# A minibinder for a CarD-like protein

The target is the CarD-like/TRCF RNAP-interacting domain-containing protein from Bacteroidota.

Target sequence: MANNVGIGTRVKHPTYGEGVIFRQDLVYYHIMFPGKGAVEIAKNYDGLEVIEAVNQDESYITREYLENIIRQTIEEYTDIITPVPLGNKWMKGKLILQPSDEQLKPKEIPVEVFFHKIVMLRDRLRVLEQKINSHKGLSEEEKIDLQQYITRCYGSLTTFNVLFRDKKDWFVGEGDG

Starting minibinder: MSFLARFFEIRDNMRRMLATRDPREARRLLDRGRELADEPNPRDTPDMRVALQIAFAILRGMYEKFVRRMQ

This is the structural model for those sequences.
């Protein structure tokens, strides 16, 4: 089996019939076979016949993809901070924490400072997610369990999406507002 | 090796560089990173080659910090 085939390649398996590669990793092709469902097939398996190849090509490794993985690497492993834009209406604004007793002095925090802490939290959660995914001592089940906590954290943080200038920077998660 | 395999192996060496206290391991991580970044592959685009060189530059910077801390 050629190692340069990509997503969308149609293959024929001697047992499962015709299928389409819809995902791959270092070891496996993930192939959808009508009637059987999704099956993981080792890339070194000799029995797959390629019916119609889609080259494992550079089309999904776009300039934007490269910029994203470089940005993530810089944010994680250097002191260089790539700015995430705060929504314009919040610039020079204040977050006011007023105790329920109105005679007590409120705490005022510049929204820009608060926003920076939110962005730092997001970046640290991304690092934690990567460490979980790459952890050699965790089973797949344990990784899924830990990832659910991270997804819930993102869900809890979606309340602050109103602060971001660009929708592409929003938190995406499950369940919590 | 594919571009993605090389890039993410260099990135994993960055993680290991943060964790190690062993100067010999730190040097092995750096040397392996250079090999990965410099590996010829006719399928690499110019942008991919730049990305690999940026990744290695980061790893080298981390190694230099490691060496300074051992002094």
């Amino acid at each position: 089996m050629a190692n340069n085939v990509g997503i969308g390649t149609r293959v024929k398996h001697p047992t499962y019939g015709e299928g389409v590669i819809f995902r791959q990793d270092l070891v496996y092709y993930h192939i959808m076979f009508p009637g059987k469902g999704a099956v993981e097939i080792a890339k070194n398996y000799d029995g797959l016949e390629v019916i119609e190849a889609v080259n494992q090509d550079e089309s999904y490794i776009t300039r934007e993809y490269l910029e994203n993985i470089i940005r993530q690497t810089i944010e994680e492993y250097t002191d260089i901070i790539t700015p995430v834009p705060l929504g314009n209406k919040w610039m020079k604004g204040k977050l006011i924490l007023q105790p329920s007793d109105e005679q007590l002095k409120p705490k005022e925090i510049p929204v820009e400072v608060f926003f920076h802490k939110i962005v730092m939290l997001r970046d640290r959660l991304r690092v934690l997610e990567q460490k979980i995914n790459s952890h050699k001592g965790l089973s797949e089940e344990e990784k899924i369990d830990l990832q659910q906590y991270i997804t819930r954290c993102y869900g809890s943080l979606t309340t602050f999406n109103v602060l971001f200038r660009d929708k592409k920077d929003w938190f995406v998660g499950e369940g919590d507002g | 090796m594919s571009f993605l395999a090389r890039f993410f192996e260099i990135r994993d060496n960055m993680r290991r560089m943060l964790a190690t206290r062993d100067p010999r391991e730190a040097r092995r991580l750096l040397d392996r990173g250079r090999e990965l970044a410099d590996e010829p592959n006719p399928r690499d685009t110019p942008d991919m080659r730049v990305a690999l060189q940026i990744a290695f530059a980061i790893l080298r910077g981390m190694y230099e910090k490691f060496v300074r801390r051992m002094q």

All structures and binding effects described here are predicted by computation, and none has been measured.

## The first binder helix and its surroundings

The starting design is the first reference. Its mutant R15I replaces a binder arginine that rests against target Y77. Predicted affinity is far lower, and no reliable bound arrangement emerges. The single original contact does not explain so large an effect.

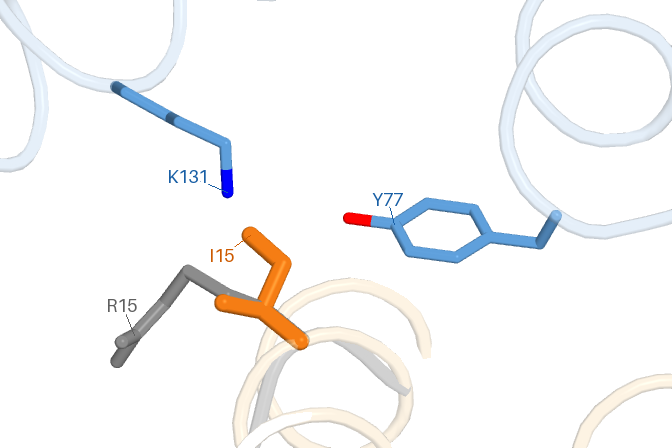
R15I is overlaid on the reference pose near target Y77 and K131, with the old side chain gray, the new one orange and target residues blue. These views use one predicted model apiece and draw its polar contacts as dashes; the text follows the consensus of the predictions, so the two can differ.

F7Y adds a hydroxyl to a first-helix ring that lies against target I69. The mutant ranks about level with the reference and is set aside. Y7 keeps that packing and hydrogen-bonds to target T73 and the I69 backbone, while a shift in pose brings binder L4 to target I7 and binder F8 to target F22. The new bonds may only repay the cost of removing water from the hydroxyl.

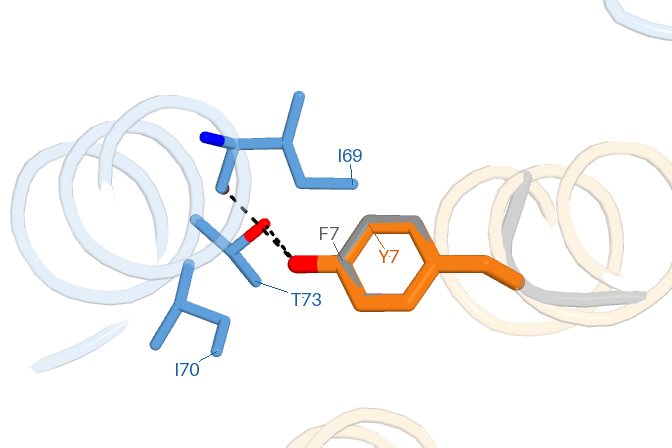
F7Y is shown in the mutant's pose beside target I69, I70 and T73.

R11A/I54V shortens two side chains. Binder R11 packs against and hydrogen-bonds to target T73 and forms a salt bridge with target E76, while I54, in the third helix, touches target I70. The pair greatly underperforms in silico and cannot be placed with confidence. Losing the arginine's polar bonds is a plausible cause, though the smaller valine may contribute.

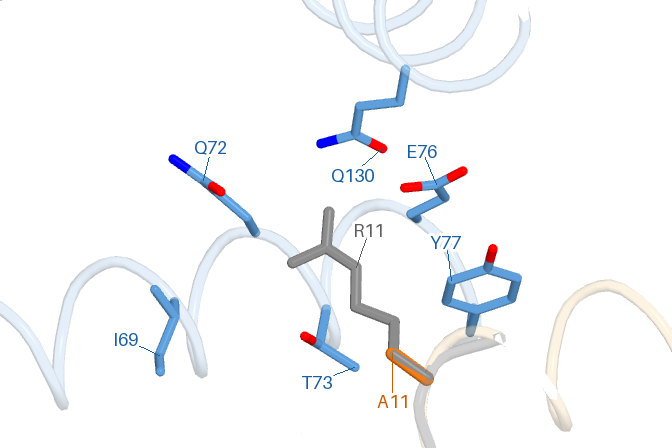
R11A is overlaid on the reference pose near target T73, E76 and Y77.

E25R reverses a charge in the second helix, at a site with no stable target contact. Predicted affinity is essentially unchanged, and the reference stays. The arginine finds no lasting partner either, which probably explains the indifference.

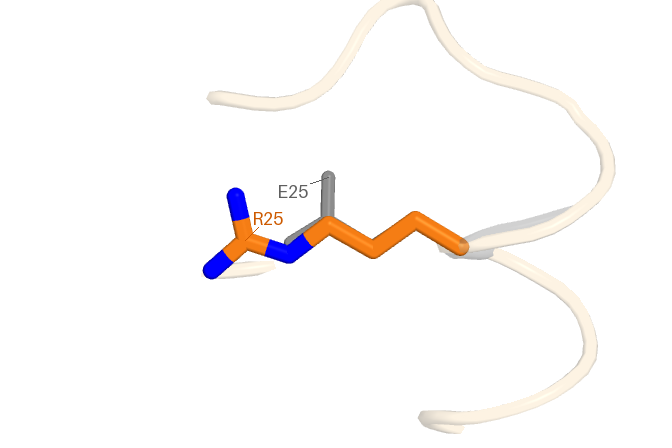
E25R is shown with no target residue close enough to draw.

R15M/M48K alters the arginine beside target Y77 and a third-helix methionine that touches target I61. The mutant is far inferior by the score, with no dependable pose. A charged lysine may suit the nonpolar I61 poorly, but the two effects cannot be separated.

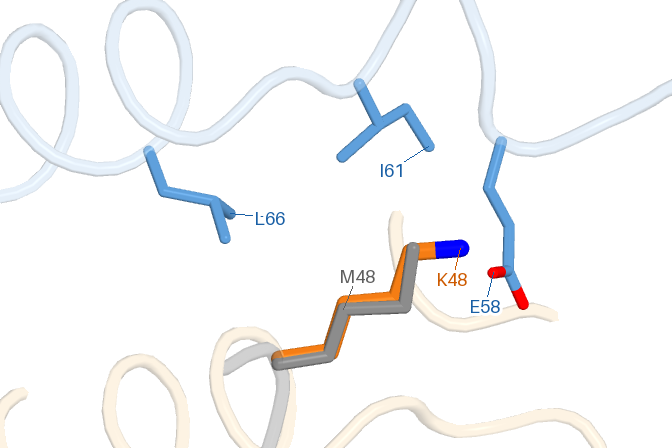
M48K is overlaid on the reference pose near target E58, I61 and L66.

## The binder's amino terminus and first helix

F3M/L18D changes both ends of the first helix, where F3 contacts target I61, L66 and I69, and L18 contacts target Y77. It performs much like the reference in silico and is not kept. M3 still meets target L66 and forms a backbone hydrogen bond with target E58, whereas D18 has no steady partner. Either the lost packing matters little or the new bond offsets it.

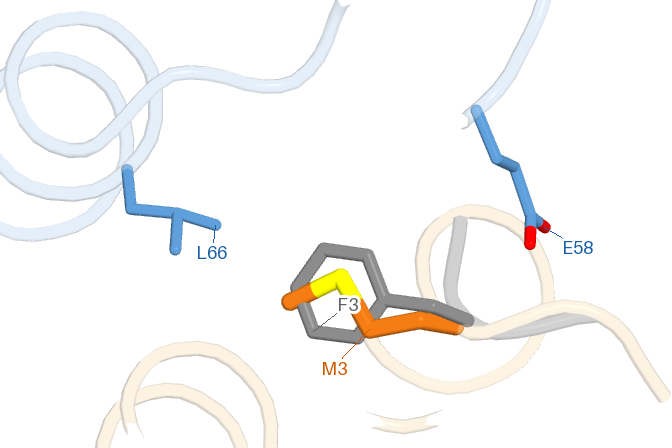
F3M is shown beside target E58 and L66.

S2H/F7Y combines a change at a loop serine, which has no stable contact, with tyrosine in place of the phenylalanine on target I69. The mutant ranks higher and becomes the reference. H2 grazes target I7 and I61, and Y7 makes the same hydrogen bonds as before. The pose shifts, bringing binder L4, F8 and M48 against target I7, V20 and L66, respectively. Since F7Y alone is neutral, the histidine appears to matter, by itself or together with the tyrosine.

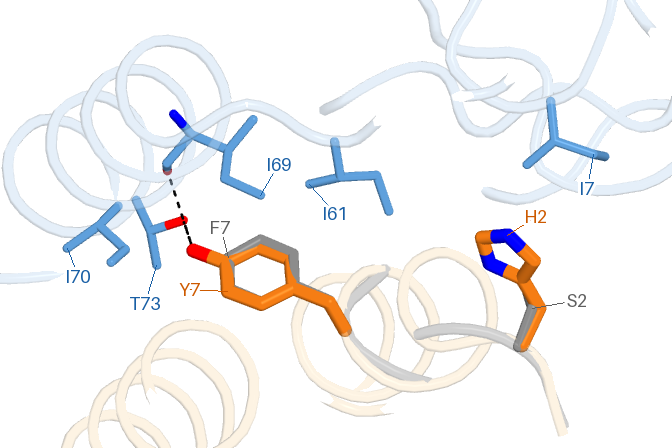
S2H and F7Y are shown with target I7, I61, I69, I70 and T73.

## Around target T73, E76 and Y77

R15I is now made in this reference, where the arginine only brushes target Y77. Predicted affinity is lower. I15 settles against that ring and binder R21 reaches target K92, so the contacts do not account for the decline.

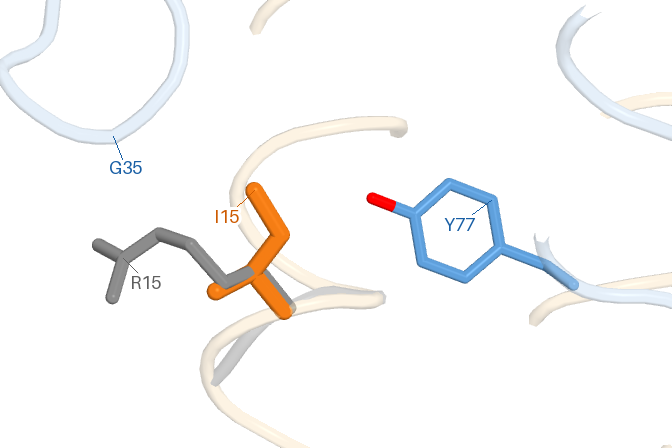
R15I is shown beside target G35 and Y77.

F8Y/R11W changes the phenylalanine on target V20 and the arginine that engages target T73, E76 and Y77. The mutant ranks far lower, and its placement is uncertain. Tryptophan cannot replace the salt bridge, and the added hydroxyl at position 8 may also be unwelcome on a nonpolar surface.

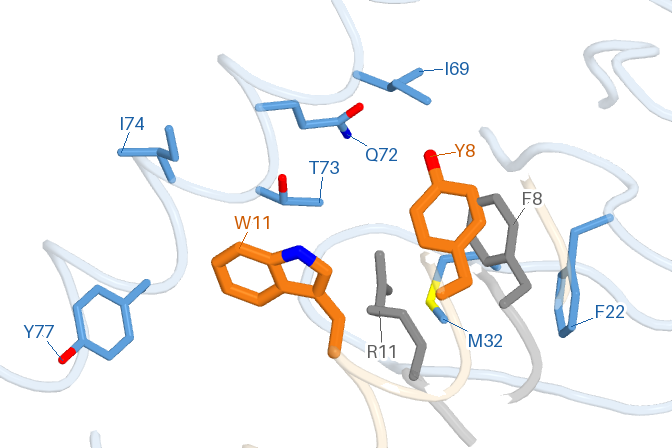
F8Y and R11W are shown with target residues including F22, M32, I69, T73 and Y77.

F3V/R11D shrinks the side chain on target I61, L66 and I69 and reverses the charge paired with target E76. It underperforms by a wide margin in silico. V3 just reaches target I61, D11 only skims target T73 and Y77, and binder M48 leaves target L66. New packing by binder Y7 and R15 apparently cannot make up for these losses and the missing salt bridge.

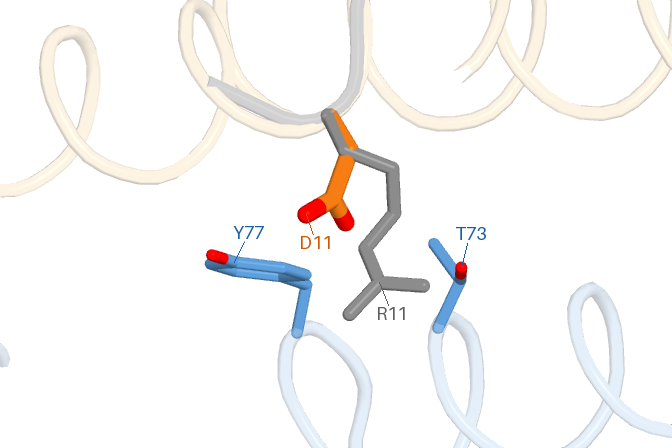
R11D is shown beside target T73 and Y77.

M14S/R15H replaces a methionine lying on target T73 and Y77, along with the arginine that brushes Y77. The result is far inferior by the score. S14 touches only target Y77, to which H15 makes a backbone hydrogen bond. Binder L18 loses that ring, and the third helix rearranges its contacts. Reduced nonpolar cover of the target helix may be responsible, although neither mutation is tested alone.

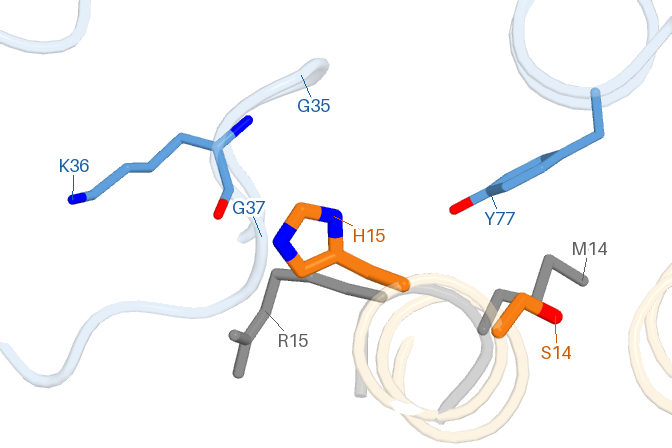
M14S and R15H are shown with target G35, K36, G37 and Y77.

## The target's strands and the third binder helix

E9I/A51G replaces a first-helix glutamate that has no steady partner and a third-helix alanine that touches target I70. Predicted affinity is higher, and both mutations enter the reference. I9 packs against target M32 and P34, while G51 keeps only a faint contact with target I70, and binder F3 and M48 each lose some packing. The new hydrophobic contact is the likelier source of the gain, but it is not isolated.

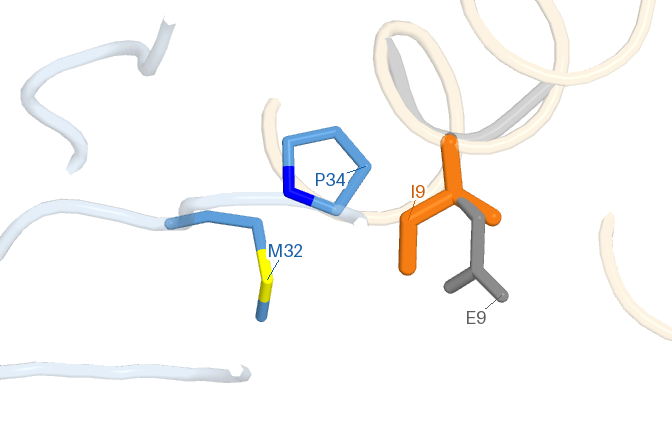
E9I is shown beside target M32 and P34.

Q53K puts a positive charge at a third-helix site without a stable target contact. The mutant ranks lower. K53 also has no steady partner, and binder Y7 gains packing against target I70, leaving the decline unexplained.

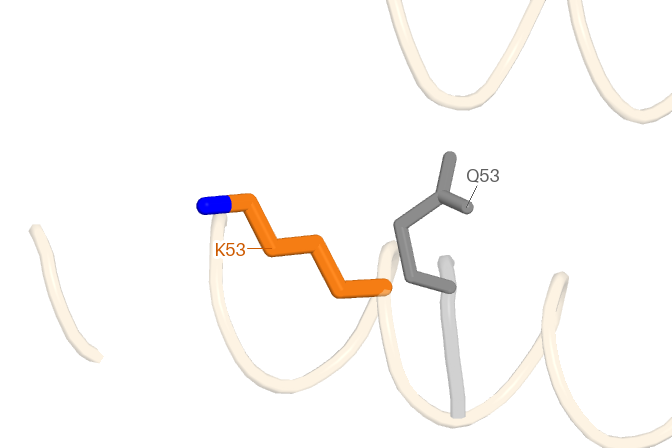
Q53K is shown with no target residue near enough to appear.

N13H/I58V changes a first-helix asparagine with no lasting contact and a third-helix isoleucine lying on target I74 and T78. The pair outperforms the reference in silico and replaces it. H13 remains unengaged, while V58 meets target Y77 and T78. Binder F3 regains target I69, R11 packs against target T73, and R15 reaches target R10. The smaller valine may let the helices settle differently, though the histidine could also contribute.

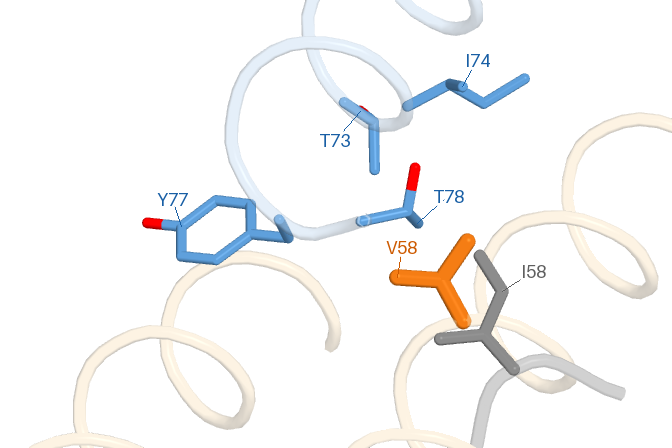
I58V is shown among target T73, I74, Y77 and T78.

R15I is made in the new reference, where the arginine forms a salt bridge with target E18 but also lies against the like-charged target R10. The mutant is superior by the score and is carried forward. I15 packs against target R10 and Y77, binder D12 gains a salt bridge to target R10, and binder I54 reaches target I74. Relief of charge repulsion probably outweighs the lost bridge. Binder R15 has no such contact with target R10 in the earlier references, which may be why the same mutation brings no benefit there.

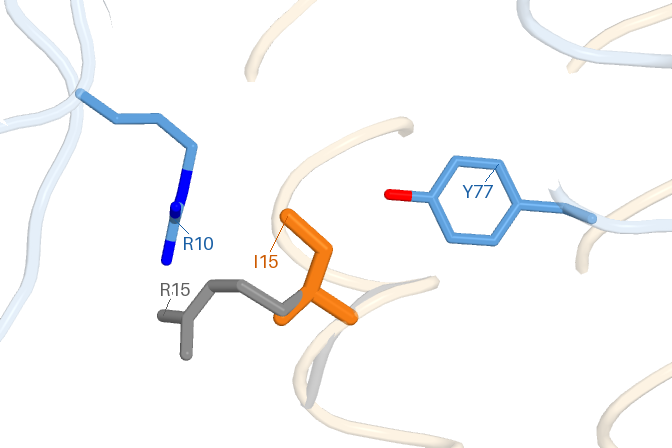
R15I is shown beside target R10 and Y77.

## The helical face around target I69 and I70

Y7W/R11Y alters the tyrosine that covers target I69 and I70 and hydrogen-bonds to T73 and the I69 backbone, together with the arginine paired with target E76. Predicted affinity is far lower, and no trustworthy pose is found. The pair removes both the original hydroxyl and the positive charge, and either loss, or the bulk of tryptophan, could be responsible.

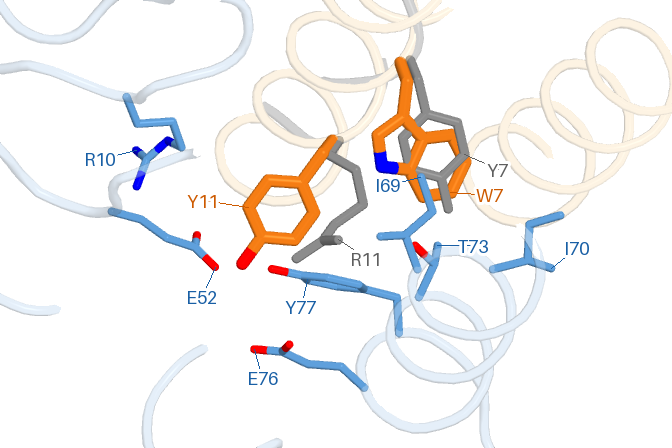
Y7W and R11Y are overlaid on the reference pose near target I69, I70, T73, E76 and Y77.

Y7H changes only that tyrosine, with its contacts to target I69, I70 and T73. The mutant ranks far lower and has no well-defined bound position. Histidine is shorter and more polar, so it probably cannot both cover the isoleucines and reach the hydrogen-bond partners.

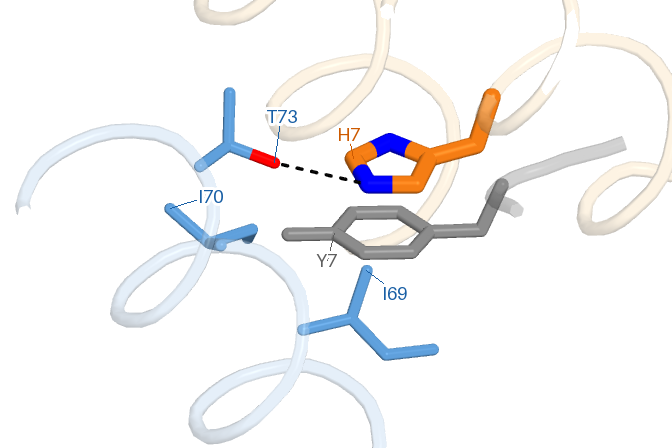
Y7H is shown beside target I69, I70 and T73.

R32E/I54K reverses a second-helix charge that grazes target M32 and replaces the isoleucine on target I70 and I74. It underperforms heavily in silico. E32 only brushes target G35, and K54 keeps just a light touch on target I70. Binder F8 loses target I69, although H13 gains target P34. Placing a charge on the hydrophobic helix face is the likely fault, but R32E may share in it.

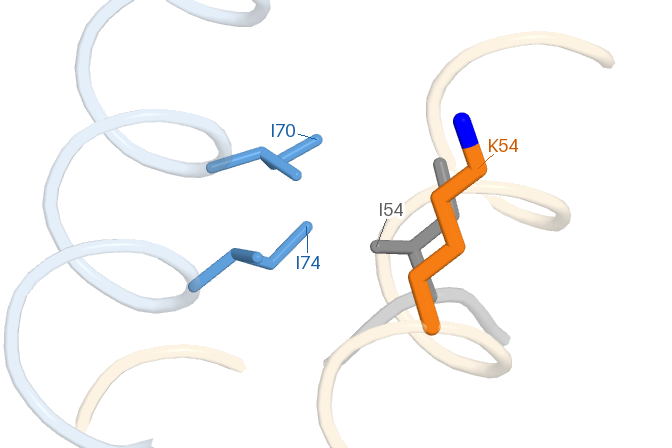
I54K is shown beside target I70 and I74.

## The interface as a whole

The best design overall is the last reference, S2H/F7Y/E9I/N13H/R15I/A51G/I58V. It ranks far higher than the starting design, and its interface is predicted with confidence.

Final sequence: MHFLARYFIIRDHMIRMLATRDPREARRLLDRGRELADEPNPRDTPDMRVGLQIAFAVLRGMYEKFVRRMQ

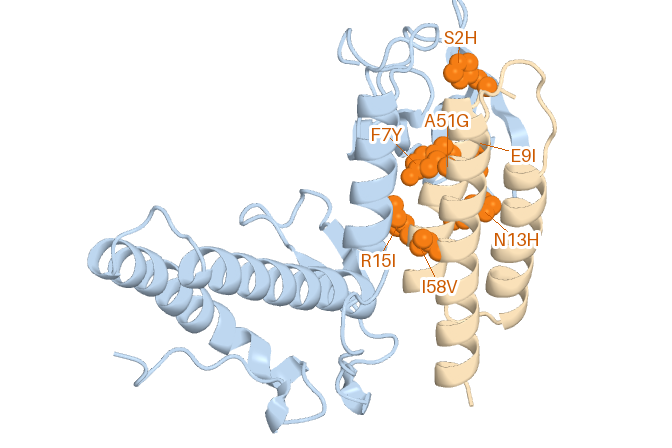
The final complex is shown with the target pale blue, the binder pale orange and side chains that differ from the start as orange spheres.

The predictions favor a binder that covers the target helix from L66 to Y77 with largely nonpolar side chains, here F3, Y7, M14, I54, V58 and M62. Tyrosine suits position 7 in the final setting, combining packing with hydrogen bonds, although phenylalanine does as well in the starting design. Arginine appears preferred at position 11, opposite target E76: every replacement ranks far lower, though each comes with a second mutation.

The models also favor extending the contact onto the target's strands, with binder I9 on target V20 and M32 and binder D12 paired with target R10. Isoleucine is favored at position 15 only once that site lies against target R10. At the edges, binder H2 meets target I7 and E58, while binder D47 and K65 form salt bridges with target R63 and D79, respectively.

The predictions argue against histidine at binder position 7 and lysine at 53. On the weaker evidence of paired mutations, they also argue against losing R11, placing a small polar residue at 14, or putting lysine at 48 or 54, where the target presents hydrophobic surface.